Engineer: The surface this nanobody covers takes in a helix near the target's C-terminus, a neighbouring strand and nearby loops. The target is a glutaredoxin family protein from Thalassolituus.

Target sequence: MQRILILLIAAGAAYYVLNPSSSGTTPSAASGRVYIEPGAYRNVQVELYATDWCPYCKQARAFMDKEGISYIEYNVEQDVAALQRQKALLGEKYNPSKANVPFFVANGHTKKGYSEARFIKFLQIAAAAPK

Starting nanobody: QVQLVESGGGLVQAGGSLRLSCAASGSLSNIISMGWYRQAPGKQRELVAAIISKGGRIYADSVKGRFTISRDNAKNTVYLQMNSLKPGDTAVYYCNLERRDRGIDYEYWGQGTQVTVSS

The two are predicted to dock like this:
């Protein structure tokens, strides 16, 4: 909601997305979006293992920024300790011949790879986990 | 070490119903979620519905009110009841299971079952 409000502030709209025209230009079938209660994962902090060049990492950052999801990012090409943690957390799923980013950790849960649908489910799993 | 076998796909007229089943076997301790994704030609795979073991059920907006996910825990089987089917529901439907083993989350996929909704 806050990321949408940023667009409204730039447009000077009266209340939340007055520019629903811009949000409403996307047909309902465009993404098959899973609707989640605003603020459902405000208390979930995501650890993002990424590189600067990774296109799906860019998509994940954009989504988390838009939805106001708290995250800490580690660059696995520049941070040897982060790379070693990623390898340990992926275990046998680590593929030395392929990119292993983006990789996410939240509340003890892990996810390799990004699509919006899979990431929303990951956030819901993390939000339901005991801390 | 987990196998997922989907069944129940097929051809149906718009407005009709289908029920998909997915039976899980293998190493099934600590299941985190079971659910369904779908992929139409030329499109990205999208979530349809899921049951999170420590949470509720999730539905894509496009299927809410028409599709119902359920699980038989004794059989480790998840079902997708699809009512009021539309041509836009045509896709390959994939069963998905996530489980935790020794601190690592694992994701497993079925082979997919075709659902075709004719107008």
């Amino acid at each position: 909601m806050q990321r949408i409000l940023i667009l409204l502030i730039a447009a000077g709209a009266a209340y939340y997305v007055l520019n629903p025209s811009s949000s409403g230009t996307t047909p309902s079938a465009a993404s098959g979006r899973v609707y989640i209660e605003p603020g459902a994962y405000r208390n979930v902090q995501v650890e993002l293992y990424a590189t600067d060049w990774c296109p799906y990492c860019k998509q994940a950052r954009a989504f988390m920024d838009k939805e106001g999801i708290s995250y800490i990012e580690y660059n696995v090409e520049q941070d040897v300790a982060a790379l070693q943690r990623q390898k340990a957390l992926l275990g046998e799923k680590y593929n030395p011949s392929k990119a292993n980013v983006p990789f996410f950790v939240a509340n003890g849960h892990t996810k390799k790879g990004y699509s919006e649908a899979r990431f929303i489910k990951f956030l819901q799993i993390a939000a339901a986990a005991p801390k | 070490q987990v196998q997922l076998v989907e069944s129940g796909g097929g051809l149906v007229q718009a407005g009709g119903s289908l029920r998909l089943s997915c039976a899980a076997s293998g190493s099934l301790s600590n299941i985190i979620s079971m659910g369904w994704y779908r992929q139409a030609p030329g499109k990205q795979r999208e979530l349809v519905a899921a049951i999170i073991s420590k949470g509720g059920r999730i539905y894509a907006d496009s299927v809410k009110g028409r599709f119902t996910i359920s699980r038989d825990n004794a059989k480790n089987t998840v079902y997708l009841q699809m009512n009021s089917l539309k041509p836009g529901d045509t896709a390959v439907y994939y069963c998905n299971l996530e489980r935790r083993d020794r601190g690592i989350d694992y994701e497993y996929w079925g082979q997919g079952t075709q659902v075709t909704v004719s107008s």

Analyst: The structures and binding outcomes here are all predictions, with no measurements behind them. Numbering runs sequentially along each chain and follows no antibody scheme. Each candidate is compared with the parent sequence, meaning the best design so far, and every substitution is in the binder.

Engineer: Does the D105Y candidate still hold onto the target as well as the starting design?

Analyst: No, it is predicted to hold on far less well. D105, in CDR3, rests against the target's H109 and hydrogen-bonds with H109, T110 and K93, partly through backbone atoms. With tyrosine there is no reliable model of the complex. A bulky, neutral ring probably cannot reproduce that close polar fit.

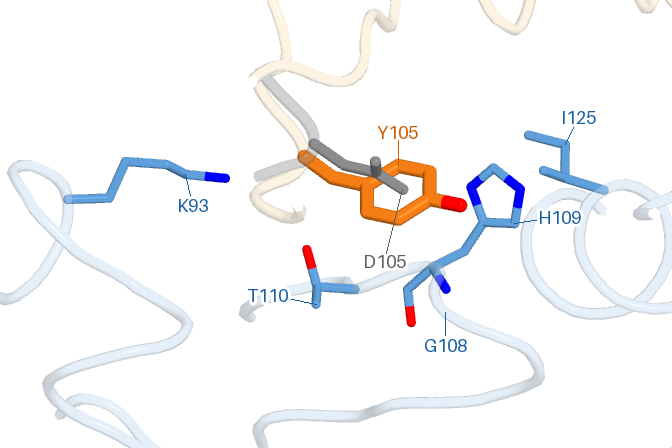
D105Y near the target's K93, H109 and T110, with the old side chain gray, the new one orange and target residues blue. These views use one predicted model apiece and draw its polar contacts as dashes; the text goes by what most predictions agree on, which may be fewer bonds.

Engineer: Is the E98S candidate a stronger or weaker binder than the parent sequence?

Analyst: Much weaker, by prediction. E98, also in CDR3, forms salt bridges with the target's K111 and K121. Serine is short and uncharged, so it likely leaves those lysines without their partner, and the binder can no longer be placed with confidence.

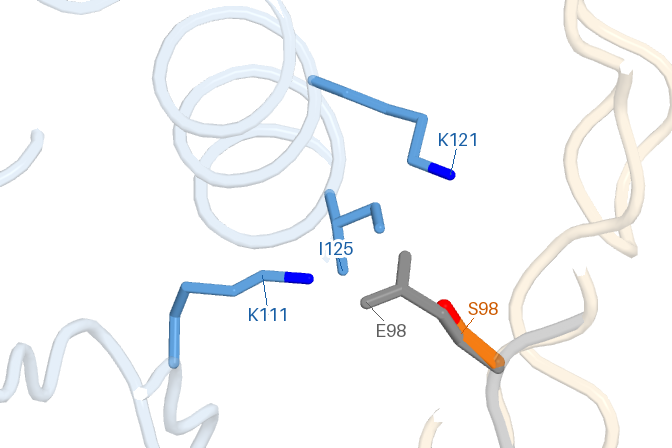
E98S beside the target's K111, K121 and I125.

Engineer: What does D105K do to binding?

Analyst: It sharply weakens predicted binding, and no dependable pose emerges. Lysine replaces a compact acid with a long, positive chain, which presumably disturbs the hydrogen bonds to the target's H109 and T110. The target's nearby lysines may also repel it.

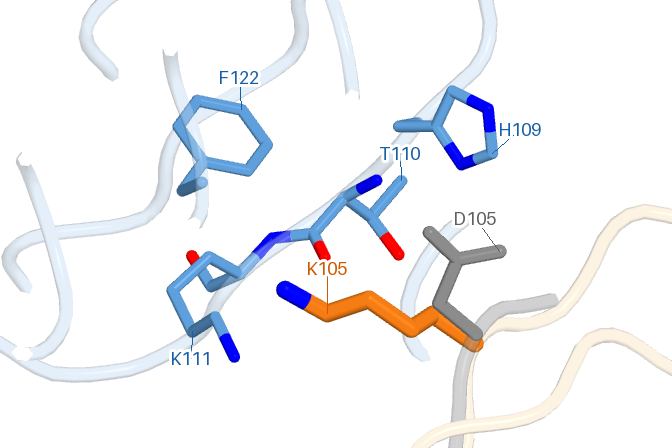
D105K with the target's H109, T110 and K111.

Engineer: Does I32R+Y59F weaken the interaction between binder and target?

Analyst: Yes, the predicted interaction is far weaker. I32, in CDR1, nestles against the target's H109 and I125, while Y59, in CDR2, only grazes V34 and Y35. Arginine may be a poor fit for that largely nonpolar contact, but the pose is uncertain and the two effects cannot be separated. The starting design remains the parent sequence.

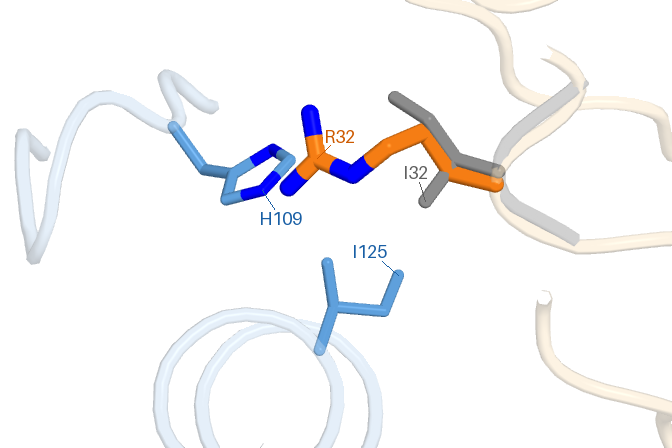
I32R next to the target's H109 and I125.

Engineer: With G55D, does the binder keep as good a grip?

Analyst: Yes, and the prediction is that it grips better. G55, in CDR2, only brushes the target's A128. D55 lies against G32 and makes a backbone-to-backbone hydrogen bond with V34. The binder's R57 gains a similar bond with the target's I36, although the binder's I32 loses contact with I125. Since the new bonds use the backbone, the benefit may come from how the loop sits more than from the charge. G55D is carried forward.

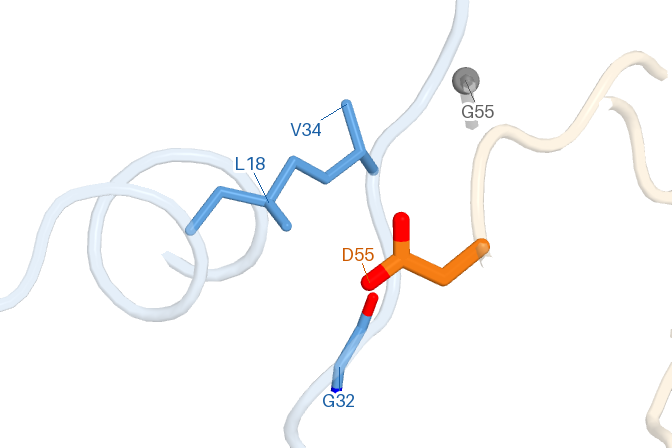
G55D with the target's G32 and V34.

Engineer: Is G56I+D105S stronger or weaker than that new parent sequence?

Analyst: It is predicted to be far weaker, with no trustworthy pose. G56, in CDR2, lightly touches the target's V34 and I36, and a branched isoleucine could strain the loop. Serine at 105 removes the acid facing the target's H109 and T110. Either change could be responsible.

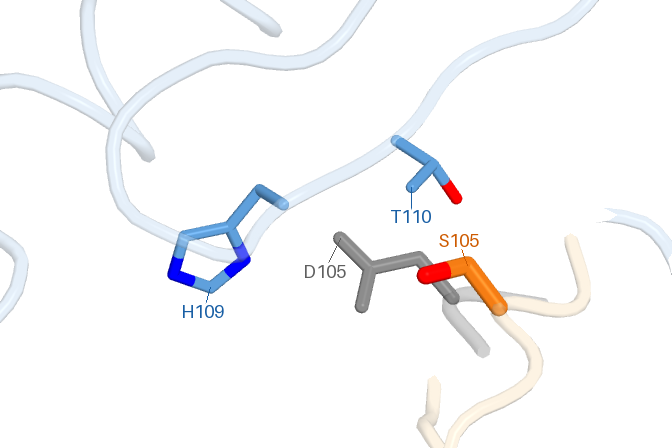
D105S beside the target's H109 and T110.

Engineer: How does I58A affect binding?

Analyst: It weakens predicted binding. I58, in CDR2, sits against the target's I36 and Q124. Alanine hardly reaches either, and the binder shifts position. The larger hydrophobic side chain seems to fill the space between that target loop and the helix.

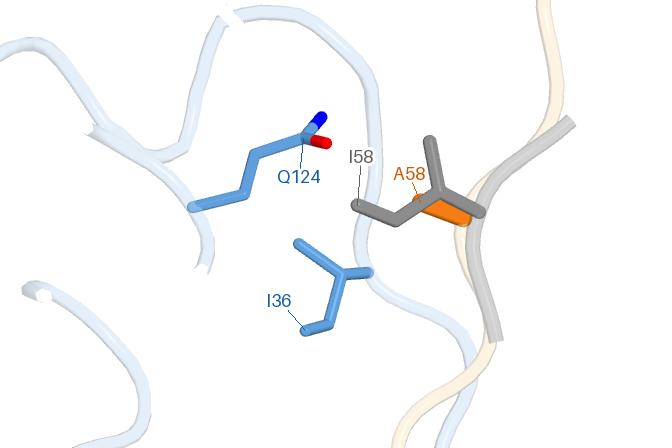
I58A with the target's I36 and Q124.

Engineer: Does E98W+D105N loosen the interaction?

Analyst: Yes, greatly, according to the prediction. In this parent sequence E98 pairs with the target's K111, and D105 still hydrogen-bonds to the strand at H109 and T110. Both charges disappear, and the binder finds no convincing placement. Asparagine is close to aspartate in shape, but with tryptophan arriving too, its own effect is unknown.

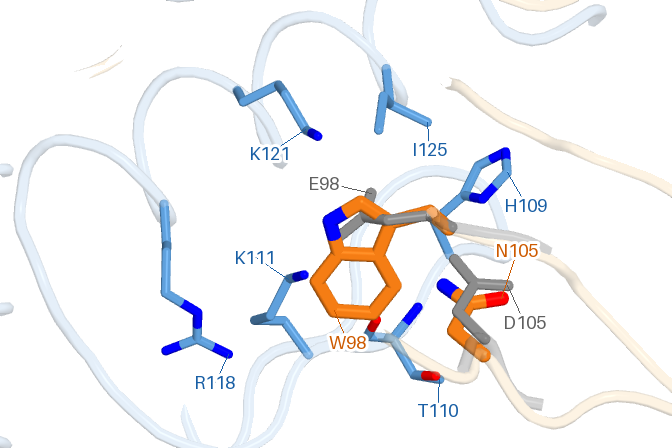
E98W+D105N among the target's H109, T110, K111 and K121.

Engineer: Does the E98S+I104K candidate hold on as well as the parent sequence?

Analyst: No, its predicted hold is much poorer, and its pose is unresolved. Serine again removes the acid that pairs with the target's K111. I104, in CDR3, skims a patch that includes the target's L89, L90 and K93, where lysine might be unwelcome. However, E98S alone already causes a large drop in the starting design, so this says little about position 104.

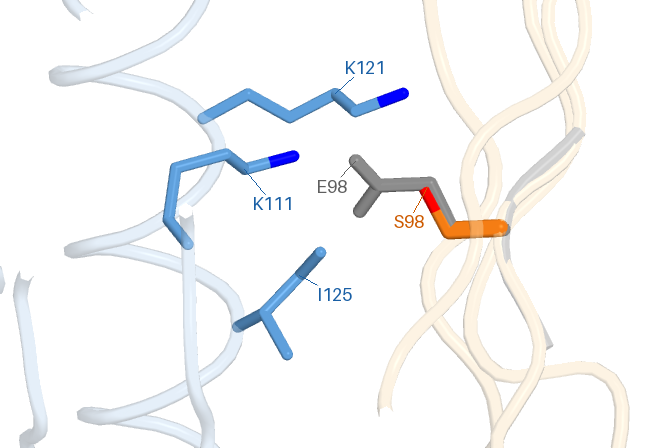
E98S near the target's K111, K121 and I125.

Engineer: Is G56F a stronger or a weaker binder?

Analyst: Weaker, in the prediction. The glycine's faint contacts with the target's V34 and I36 give way to a faint one between phenylalanine and Q124, and the pose moves. The binder's D55 and R57 lose their backbone bonds to the target's V34, and its Y37 leaves K121. The binder's I32 regains I125 and its D61 bonds to the backbone of the target's R33, apparently without making up the loss. A large ring here probably upsets the seating of CDR2.

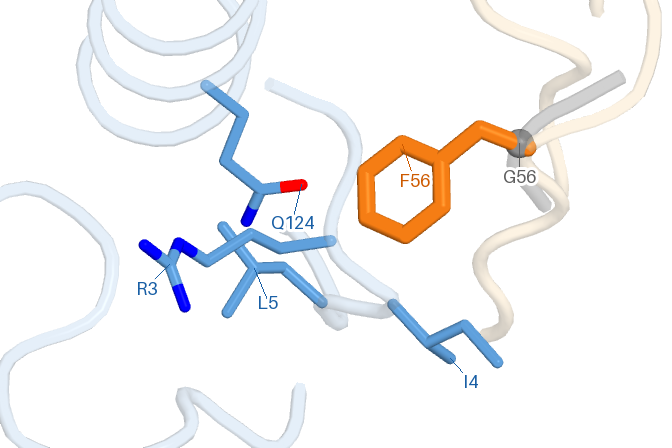
G56F with the target's R3, I4, L5 and Q124.

Engineer: What does R100H+D105W do to binding?

Analyst: It weakens predicted binding severely. R100, in CDR3, hydrogen-bonds to the target's H109 and the backbone of G108, beside the bonds made by D105. Histidine has less reach than arginine and tryptophan is far bulkier than aspartate, so both could disrupt this network. The modelled complex is too uncertain to show which matters more.

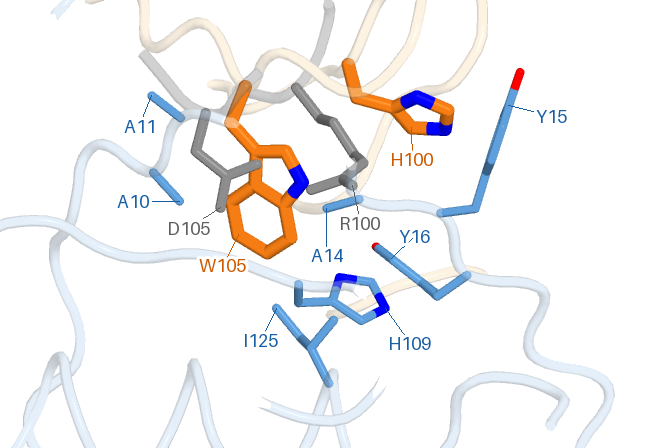
R100H+D105W with target residues including Y15, Y16, H109 and I125.

Engineer: Does E98D weaken the interaction?

Analyst: No, the predicted interaction is essentially unaffected. The shorter acid trades a salt bridge with the target's K111 for one with K121, and also touches I125. Around it, the binder's I32 and S33 gain contact with I125 and its I58 with P38, while its S33 and L47 lose K121 and its Y37 loses R118. Set beside E98S, this suggests that the negative charge matters more than the exact length. With no gain, the parent sequence keeps E98.

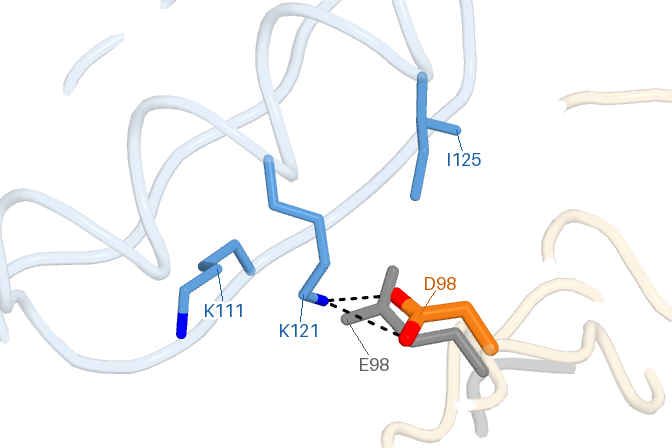
E98D beside the target's K111, K121 and I125.

Engineer: Does the Y106D candidate still hold onto the target as well?

Analyst: Yes, and it is expected to hold on even better. Y106, in CDR3, leans against the target's K93, whereas aspartate forms a salt bridge with it. The binder's D101 also pairs with K93, its R102 pairs with the target's E92, and its I32 returns to I125. D105 gives up its backbone bond to K93. Better charge matching with this target loop plausibly explains the gain, and Y106D joins G55D in the parent sequence.

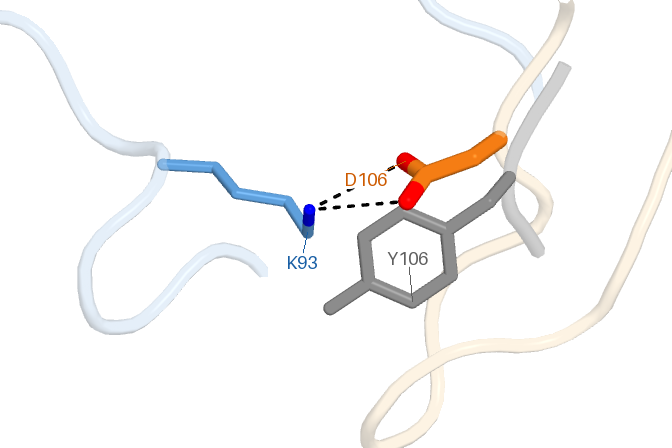
Y106D next to the target's K93.

Engineer: Is K54Y+R57I stronger or weaker than that parent sequence?

Analyst: Stronger, as predicted. Both positions are in CDR2. K54 has no steady contact in the parent sequence, while tyrosine hydrogen-bonds to the target's H109 and lies against H109, A128, A129 and P130. R57 puts a positive charge near the target's R33. Isoleucine removes that likely repulsion while keeping the contacts with R33 and Y35 and the backbone bonds to V34 and I36. The binder's I51 also comes to rest on R33, and its D101 on K93. Either substitution could contribute, and both are carried forward.

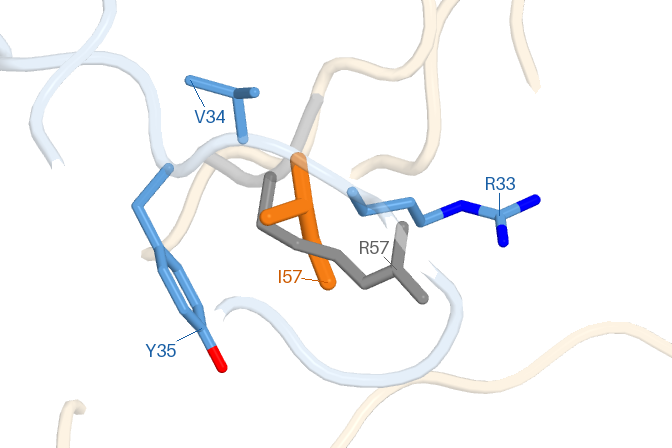
R57I with the target's R33, V34 and Y35.

Engineer: What is the effect of D105E on binding?

Analyst: It weakens predicted binding. Glutamate keeps the charge, the contacts with the target's H109 and the bond from its own backbone to T110. It loses the close fit against T110 and the hydrogen bond to that residue's backbone. One extra methylene seems to carry the acid out of position, though the drop is milder than with tyrosine or lysine.

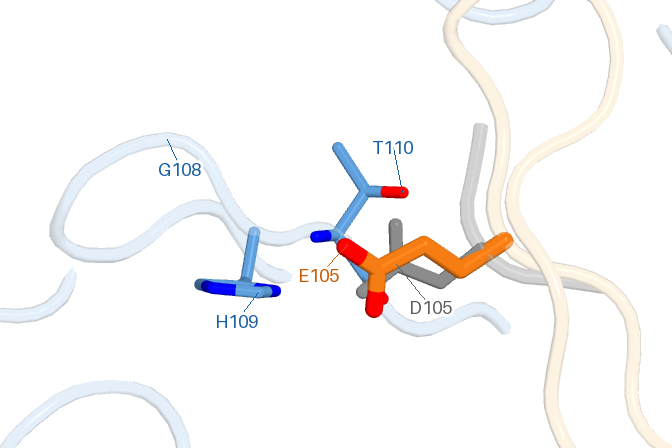
D105E beside the target's G108, H109 and T110.

Engineer: Does D55E+N96R weaken the interaction?

Analyst: Yes, the predicted loss is large, and the pose becomes unreliable. D55 bonds backbone to backbone with the target's V34, which glutamate could in principle do too. N96, at the base of CDR3, hydrogen-bonds to the target's K121, so arginine would bring a bulky positive group up to a lysine. That makes N96R the likelier cause, though neither change is seen alone.

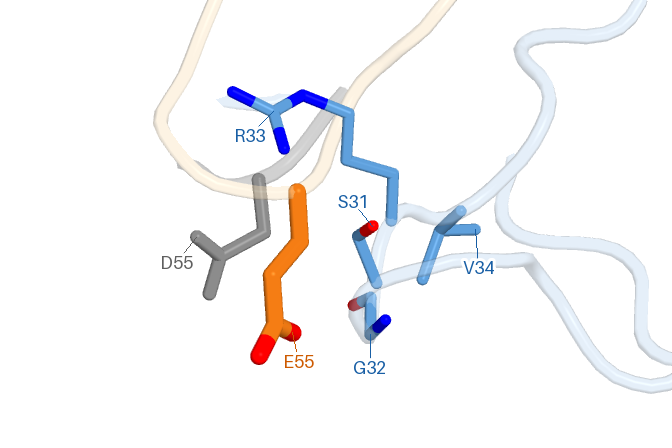
D55E near the target's G32, R33 and V34.

Engineer: Which design comes out best overall?

Analyst: The one carrying K54Y+G55D+R57I+Y106D. It is predicted to bind far better than the starting design, and its interface is modelled with confidence.

Final nanobody: QVQLVESGGGLVQAGGSLRLSCAASGSLSNIISMGWYRQAPGKQRELVAAIISYDGIIYADSVKGRFTISRDNAKNTVYLQMNSLKPGDTAVYYCNLERRDRGIDDEYWGQGTQVTVSS

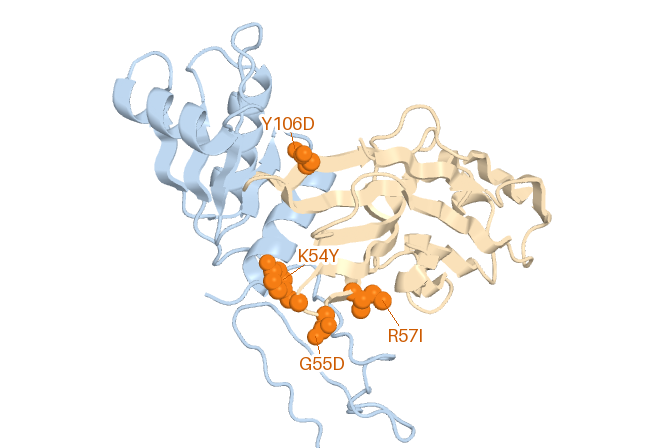
The whole final complex, with the target pale blue, the binder pale orange and the side chains that differ from the start as orange spheres.

Engineer: So what does this target want from a binder?

Analyst: The predictions favor acids in CDR3 facing the target's lysines: glutamate or aspartate at 98 for K111 and K121, and aspartate at 106 for K93. At 105 they favor aspartate specifically, fitted against the target's H109 and T110. The binder's N96, R100 and E107 add polar contacts, and its I32 and framework Y37 lie against the helix, though none of these is varied alone.

In CDR2 they favor backbone pairing with the target's V34 and I36, with aspartate at 55, glycine at 56 and a hydrophobic side chain as full as isoleucine at 58. Tyrosine at 54 and isoleucine at 57 are favored as a pair. The predictions argue against removing the charge at 98, lengthening or replacing the acid at 105, adding bulk at 56 and trimming 58. More tentatively, they discourage placing positive side chains beside the target's R33 or K121.